# A minibinder against maltose O-acetyltransferase

A tryptophan on a β-strand lay at the heart of the site studied here, on maltose O-acetyltransferase from Lactobacillaceae. The binder was a helical protein of 66 residues. No design was made or tested in a laboratory; all structures and binding effects were computed.

Target sequence: MTEIDKLKNRDWYYFLDDEVAARKAFAATKCAEFNAISPSNPDQQMQKAKELLGSYGERLSLQAPIHFDYGKNIHVGNDFLSNYSLTILDMAPVTIGNHVMIGPNVDIYTVNHPMTAAGRRQYLAKALPVTIGNDVWIGGHVSITPGVTIGNNVVIAAGAVVTKDVPDNTLVGGVPAKVIHSLVEK

Starting binder: MSVYERFRELARQWARKRGMDLDEEELEVLMEAFSDFSEAQMEEILEKSGGNPDLFWEAMREVMLS

Here is the predicted structure of the unmutated complex.
Amino acid sequence: MTEIDKLKNRDWYYFLDDEVAARKAFAATKCAEFNAISPSNPDQQMQKAKELLGSYGERLSLQAPIHFDYGKNIHVGNDFLSNYSLTILDMAPVTIGNHVMIGPNVDIYTVNHPMTAAGRRQYLAKALPVTIGNDVWIGGHVSITPGVTIGNNVVIAAGAVVTKDVPDNTLVGGVPAKVIHSLVEK
Amino acid sequence: MSVYERFRELARQWARKRGMDLDEEELEVLMEAFSDFSEAQMEEILEKSGGNPDLFWEAMREVMLS
Repeated sequence: MTEIDKLKNRDWYYFLDDEVAARKAFAATKCAEFNAISPSNPDQQMQKAKELLGSYGERLSLQAPIHFDYGKNIHVGNDFLSNYSLTILDMAPVTIGNHVMIGPNVDIYTVNHPMTAAGRRQYLAKALPVTIGNDVWIGGHVSITPGVTIGNNVVIAAGAVVTKDVPDNTLVGGVPAKVIHSLVEK
Repeated sequence: MSVYERFRELARQWARKRGMDLDEEELEVLMEAFSDFSEAQMEEILEKSGGNPDLFWEAMREVMLS
């Protein structure tokens, strides 16, 4: 079983493995190309983004700089818009629905490391997917941690750290993020 | 009303149309999600939307793209 197989099975993998490094090298190259294009050439920027992403919908918009671990594990729907400095550690899939707008300096992590020092000395990582639904606004400086599912019709206040699943029709905020308002109870 | 106050009321109406009938404290949390808009951007969003909450999302998108 390869380290890529372990990564795909959401098991602990050796993150210094050559095939893992090749994924990161691909993304580093493509992100650097995107980041070097003047914002006066948005069509050229988006063409480079389309070479990097796993899949995308209509009216894609990303603002440089971007920092992805792979890119090919990122799937976005229609009308995806991200402001400056989006970071996605997409060693596992990050799947984003339609009509999602993301503020500046947002981080989406799929990667974590062992809680034990012995495990960290083994250069182990585990990647768990992140899913974001439709009609989501993510405020600036939000962090989303591995394995989180964010539902539909969600607003995340700026600066929140999302450590648990977010239900549909909610406003969440804080560190750790908590439900502030839920539409389910009208 | 100031630009901020008009934008805040538009955001409240937008949230209500999305099923979120926010009290004042909850509305302040919502406004934190929009805190990266300058006053000039808020004014542009008000102009593009015409104060209509159904147009709020697209107005924000247009301003973010400009």

That tryptophan, the target's Trp137, met the binder's Phe34, Phe37, Trp57, Met60 and Met64. On one side, binder helices 1 and 2 covered target Val155, Leu171 and Ile180; on the other, helix 4 covered target Leu81 and Met101. Each design was compared with the template, the best sequence up to that point.

## Design 1

Changing methionine 42 to lysine and glutamate 44 to arginine boosted predicted binding. Neither helix 3 position made steady contact with the target, before or after. Binder Trp57 gained packing against target His99, but the contacts offered no clear explanation. This design became the template.

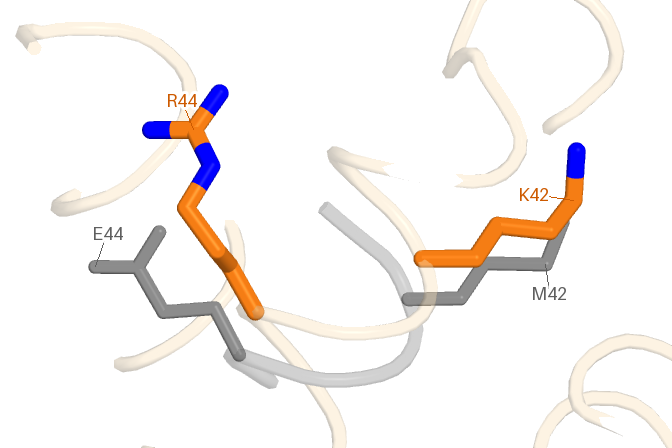
Methionine 42 to lysine and glutamate 44 to arginine, with old side chains gray and new ones orange; target residues, blue elsewhere, were too distant to draw. Here and below, any dashes link polar atoms that lie close in one sampled model; a bond that most other predictions lack is treated as absent in the text.

## Design 2

Engineered into the template, arginine 61 to glutamate greatly loosened predicted binding, leaving no reliable pose. From helix 4, the arginine had hydrogen-bonded to the backbone of target Arg59 and Asp79 and packed against Arg59, Leu81 and Met101. Glutamate, shorter and unable to donate those bonds, probably could not replace it.

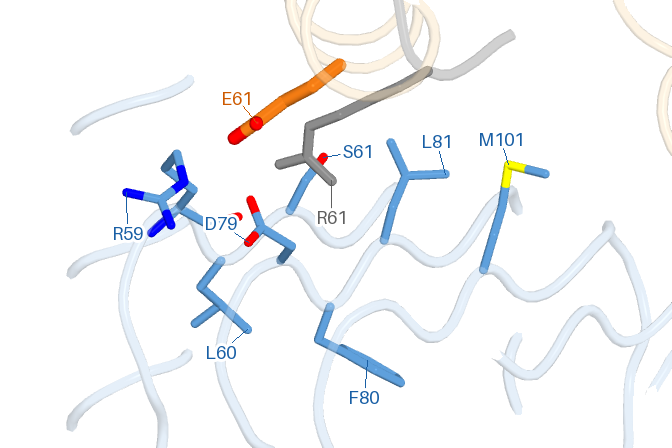
Arginine 61 to glutamate, with target Arg59, Asp79, Leu81 and Met101.

## Design 3

Phenylalanine 34 to tyrosine, with glutamate 58 to glutamine, seemed to hurt binding badly in the model. The binder could not be placed with confidence. Its Phe34 had rested on target Trp137, and its Glu58 had formed a salt bridge with target Arg59. Either the added hydroxyl or the lost charge could have been responsible.

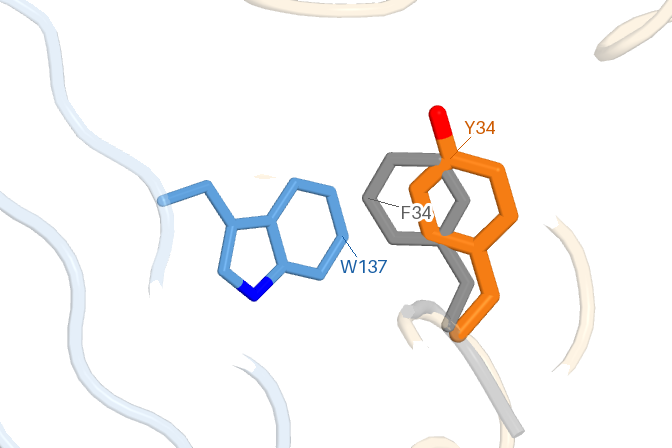
Phenylalanine 34 to tyrosine, with target Trp137.

## Design 4

The set of methionine 20 to tyrosine, aspartate 21 to leucine and leucine 30 to tryptophan was predicted to underperform the template by far. No dependable arrangement emerged. In the binder's loop, Met20 had fitted against target Asn153, Asn169, Thr170 and His181, while Asp21 only grazed His181. Binder Leu30 had lain on target Val155 and Leu171. Rigid rings may have fitted poorly where flexible chains had sat.

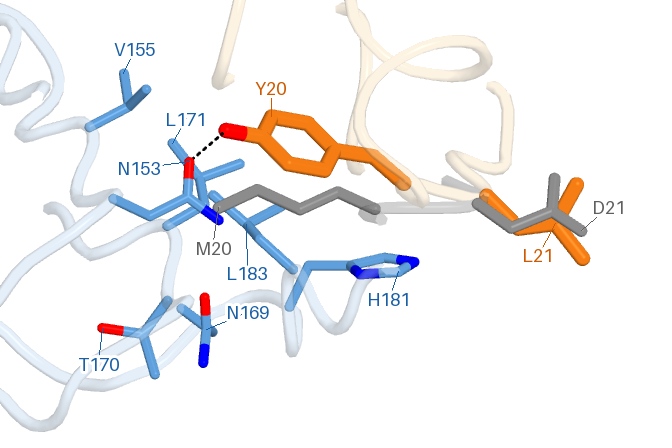
Methionine 20 to tyrosine and aspartate 21 to leucine, with target Asn153, Asn169, Thr170 and His181.

## Design 5

The form carrying glutamate 58 to tyrosine and methionine 64 to valine performed far worse than the template in prediction. Its pose was uncertain. Tyrosine could not keep the salt bridge to target Arg59, and valine probably lacked methionine's reach across target Leu81, Asn83 and Trp137.

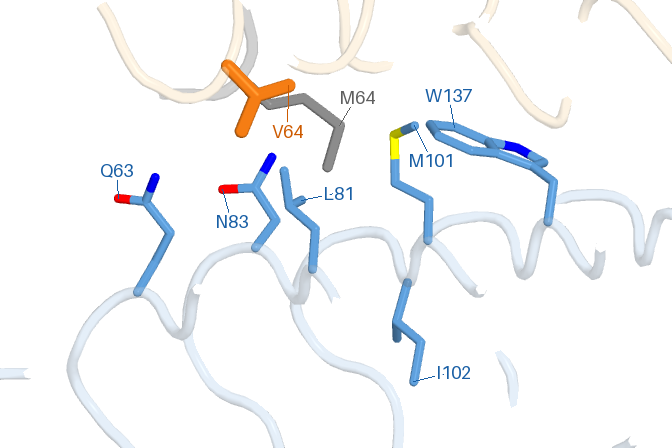
Methionine 64 to valine, with target Gln63, Leu81, Asn83 and Trp137.

## Design 6

Arginine 18 to glutamate, leucine 30 to phenylalanine and methionine 64 to lysine together amounted to a large predicted loss. No trustworthy complex formed. Binder Arg18, in helix 1, had hydrogen-bonded to target Asn153 and the backbone of Asp135. Its charge was reversed, position 30 grew, and another charge replaced the methionine beside target Trp137; any of these might have mattered.

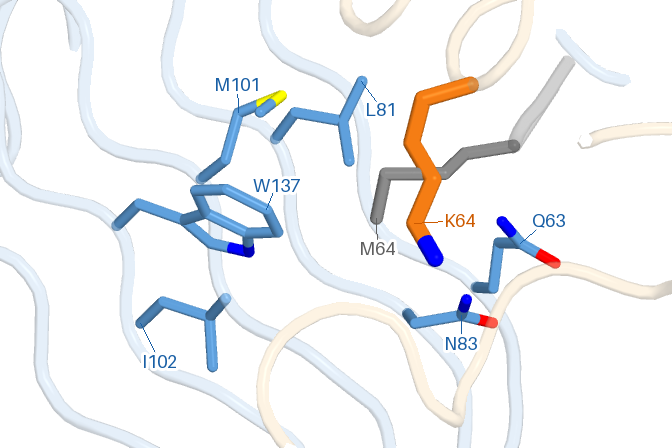
Methionine 64 to lysine, with target Leu81, Asn83 and Trp137.

## Design 7

Alanine 33 to threonine sharply reduced predicted binding. The alanine's backbone, in helix 2, had hydrogen-bonded to target Trp137. Threonine packed on that ring and bonded to the backbone of target Ala158, but the original bond vanished, as did some packing by binder Arg18, Met20 and Val29. The branched side chain probably nudged the helix out of place.

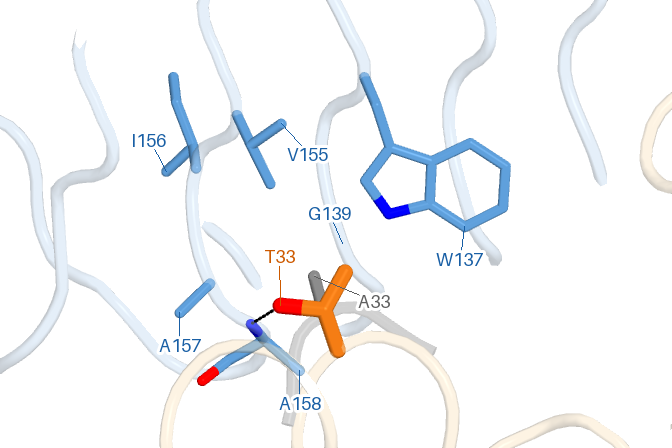
Alanine 33 to threonine, with target Trp137 and Ala158.

## Design 8

Introducing aspartate 21 to tyrosine, leucine 30 to lysine and aspartate 36 to leucine markedly weakened modelled binding. The binder found no convincing position. Lysine brought charge to a position facing nonpolar target Val155 and Leu171, a plausible cost. Leucine also could not copy the hydrogen bond from binder Asp36 to the backbone of target Gly140.

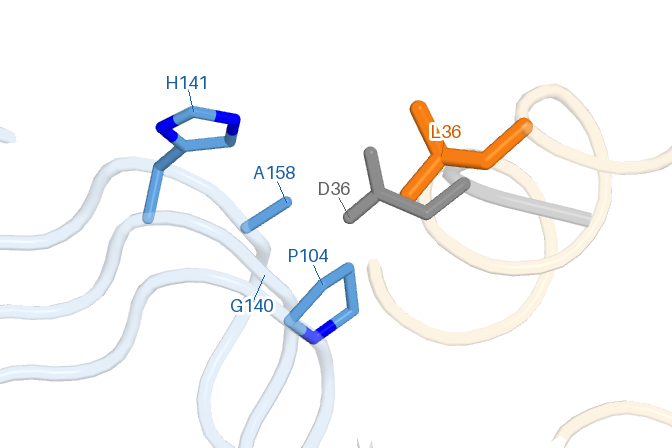
Aspartate 36 to leucine, laid onto the template's pose, with target Pro104 and Gly140.

## Design 9

Aspartate 36 to serine appeared to help predicted binding. This loop residue still packed on target Pro104, although its hydrogen bond to target Gly140 disappeared. A small, neutral side chain may have been cheaper to strip of water than a carboxylate. The serine was carried forward in the new template.

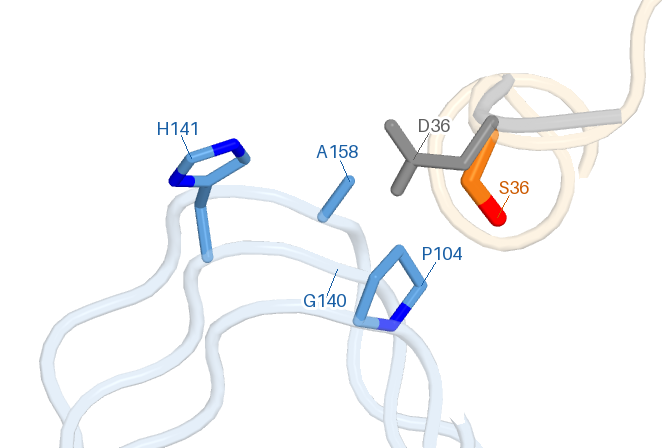
Aspartate 36 to serine, with target Pro104 and Gly140.

## Design 10

The combination of aspartate 23 to lysine, leucine 27 to valine and glutamate 32 to glutamine outperformed the template in the computation. Positions 23 and 27 stayed without steady target contacts, and position 32 still just brushed target Ala157 and Ala158. Binder Leu30 even eased away from target Val155 and Leu171, so contacts did not explain the gain. All three substitutions entered the template.

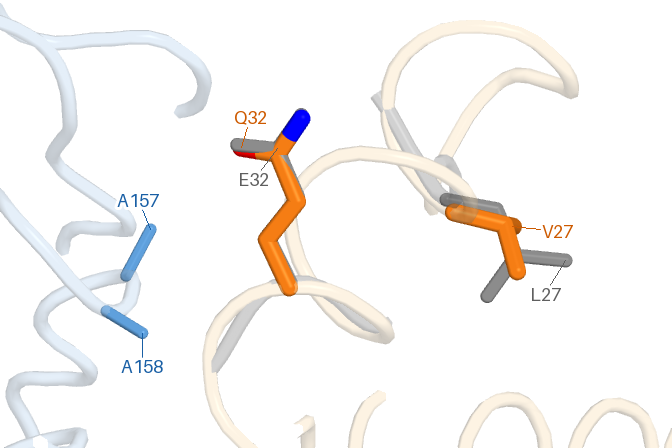
Glutamate 32 to glutamine and leucine 27 to valine, with target Ala157 and Ala158.

## Design 11

With valine 29 to leucine and leucine 30 to tryptophan, the binder was predicted to perform far worse than the template. Its placement became unreliable. Binder Val29 had packed on target Leu171 and Ile180, and enlarging both helix 2 neighbours may have crowded that surface.

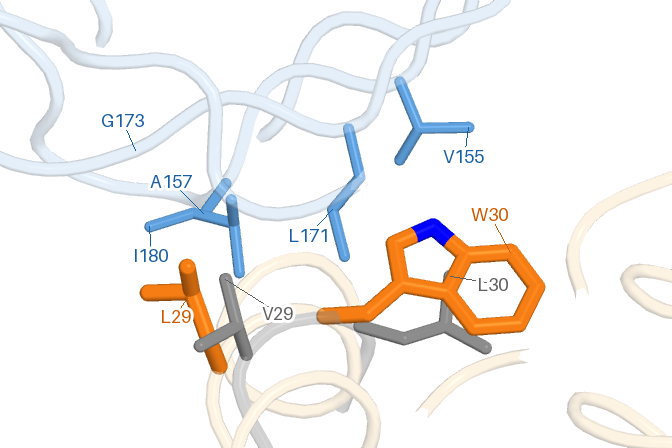
Valine 29 to leucine and leucine 30 to tryptophan, laid onto the template's pose, with target Val155, Leu171 and Ile180.

## Design 12

Alanine 33 to isoleucine was a heavy loss for predicted binding, and no credible pose remained. Like threonine, isoleucine branches close to the backbone. The two results suggested that the helix needed a very small residue here to approach target Trp137.

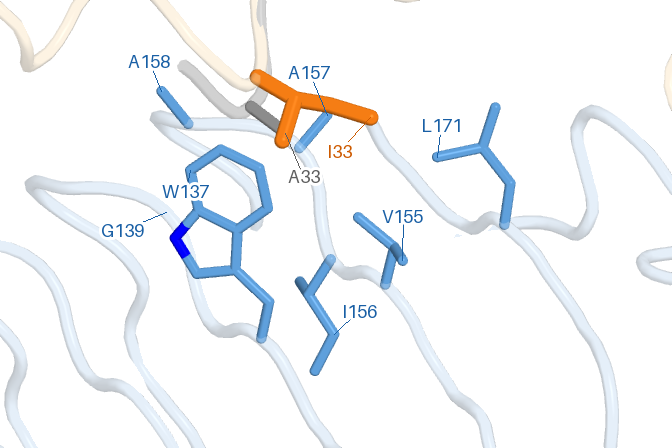
Alanine 33 to isoleucine, with target Trp137, Ala157 and Ala158.

## Design 13

Arginine 18 to histidine lowered predicted binding. The binder's backbone kept its hydrogen bond to target Asn153, but the side chain's bonds to Asn153 and the Asp135 backbone were lost, along with its packing. Histidine was probably too short to reach these partners.

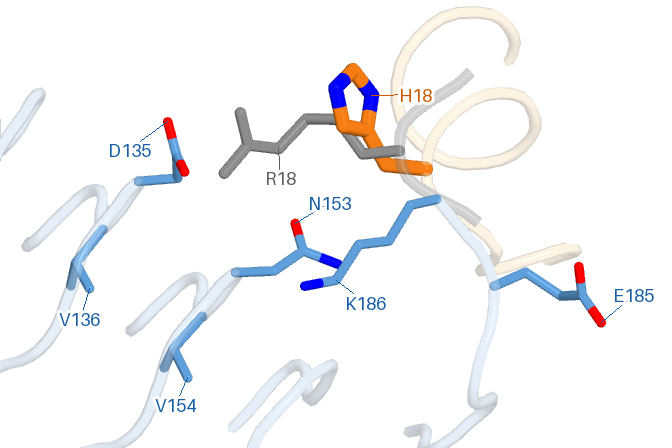
Arginine 18 to histidine, with target Asp135 and Asn153.

## Design 14

Built into the template, glutamine 32 to glutamate, serine 36 to aspartate and lysine 42 to leucine loosened predicted binding considerably. The restored aspartate regained its bond to target Gly140, while binder Glu58 and Arg61 lost interactions with target Arg59. The result agreed with the earlier preference for serine, though no one substitution could be blamed.

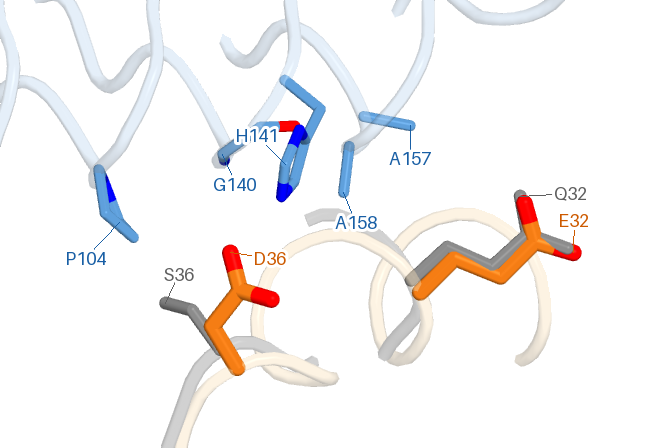
Serine 36 to aspartate and glutamine 32 to glutamate, with target Pro104, Gly140 and Ala158.

## Design 15

Glutamate 26 to glutamine, with glutamine 32 to lysine, seemed to hurt modelled binding. In helix 2, Gln26 still packed on target Ile180 and His181, but traded the hydrogen bond to His181 for one to the Ile180 backbone. Binder Lys32 gained a backbone bond with target Ala158, and binder Trp57 packed on target His99. These additions apparently did not compensate.

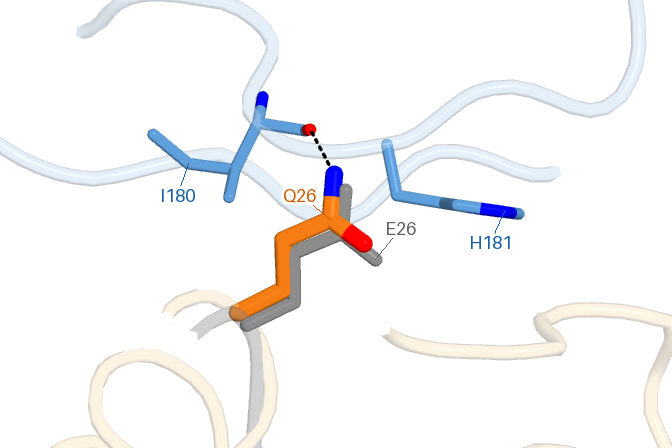
Glutamate 26 to glutamine, with target Ile180 and His181.

## Design 16

The set of glutamate 26 to phenylalanine, glutamine 32 to leucine and glutamate 58 to tryptophan fell far below the template in predicted binding. Binder Phe26 kept target Ile180 but lost His181, Leu32 remained marginal, and Trp58 found no steady partner in place of the salt bridge. Binder Met60 also left target Trp137. Added hydrophobic bulk seemed a poor exchange for polar pairing.

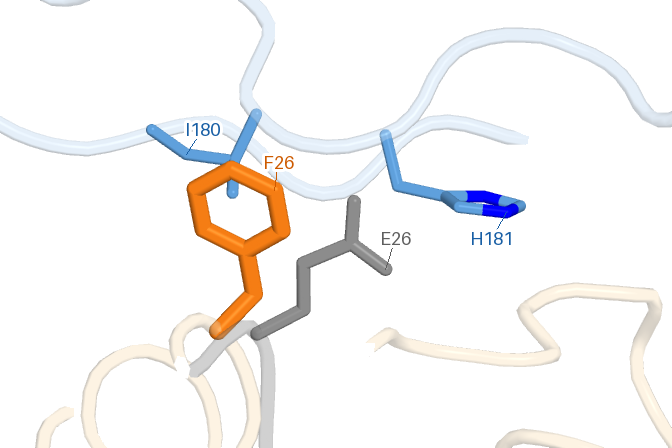
Glutamate 26 to phenylalanine, with target Ile180 and His181.

## Design 17

The form with glutamate 26 to histidine and leucine 30 to phenylalanine was computed to bind far worse than the template. Binder His26 touched target Ile180 but not His181. Binder Phe30 packed on target Val155 and Leu171, while binder Leu22 and Val29 lost Leu171, perhaps displaced by the ring. The salt bridge to target Arg59 also broke.

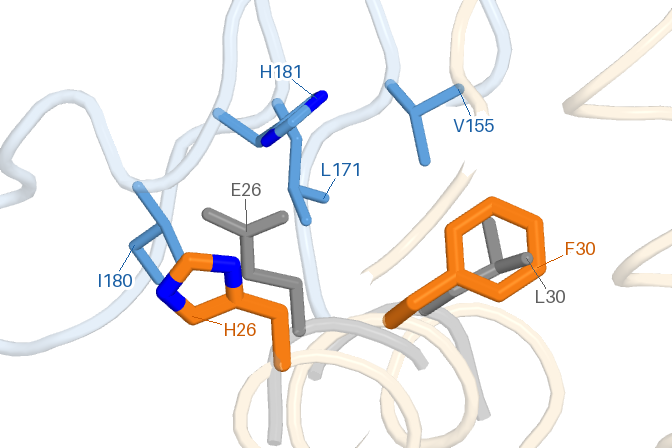
Glutamate 26 to histidine and leucine 30 to phenylalanine, with target Val155, Leu171, Ile180 and His181.

## What the target favored

Design 10 was the best overall, with a confidently modelled interface and far better predicted binding than the start. It differed from the start in carrying Lys23, Val27, Gln32, Ser36, Lys42 and Arg44.

Final binder: MSVYERFRELARQWARKRGMDLKEEEVEVLMQAFSSFSEAQKERILEKSGGNPDLFWEAMREVMLS

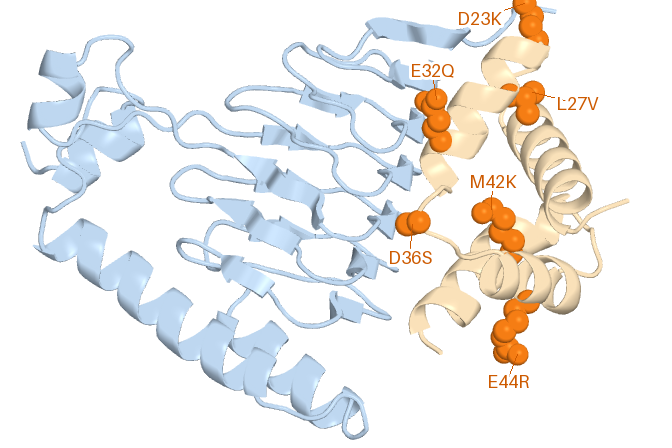
The final complex, with the target pale blue, the binder pale orange and substituted side chains as orange spheres.

The predictions favored keeping the nonpolar core: binder Phe34, Phe37, Trp57, Met60 and Met64 around target Trp137, with Trp14, Met20, Leu22, Val29 and Leu65 packing on the flanks. Single substitutions gave the clearest lessons, favoring a tiny alanine at binder position 33, serine over aspartate at 36, and long arginines at 18 and 61 to reach the target's backbone.

Combined substitutions suggested, less firmly, keeping binder Glu26 for target His181 and binder Glu58 for target Arg59. Each improvement removed acidic residues elsewhere, from positions with few or no target contacts. The changes to avoid, by these predictions, were branching at 33, charge reversal at 61, shortening at 18 and, probably, rings or charge at 30.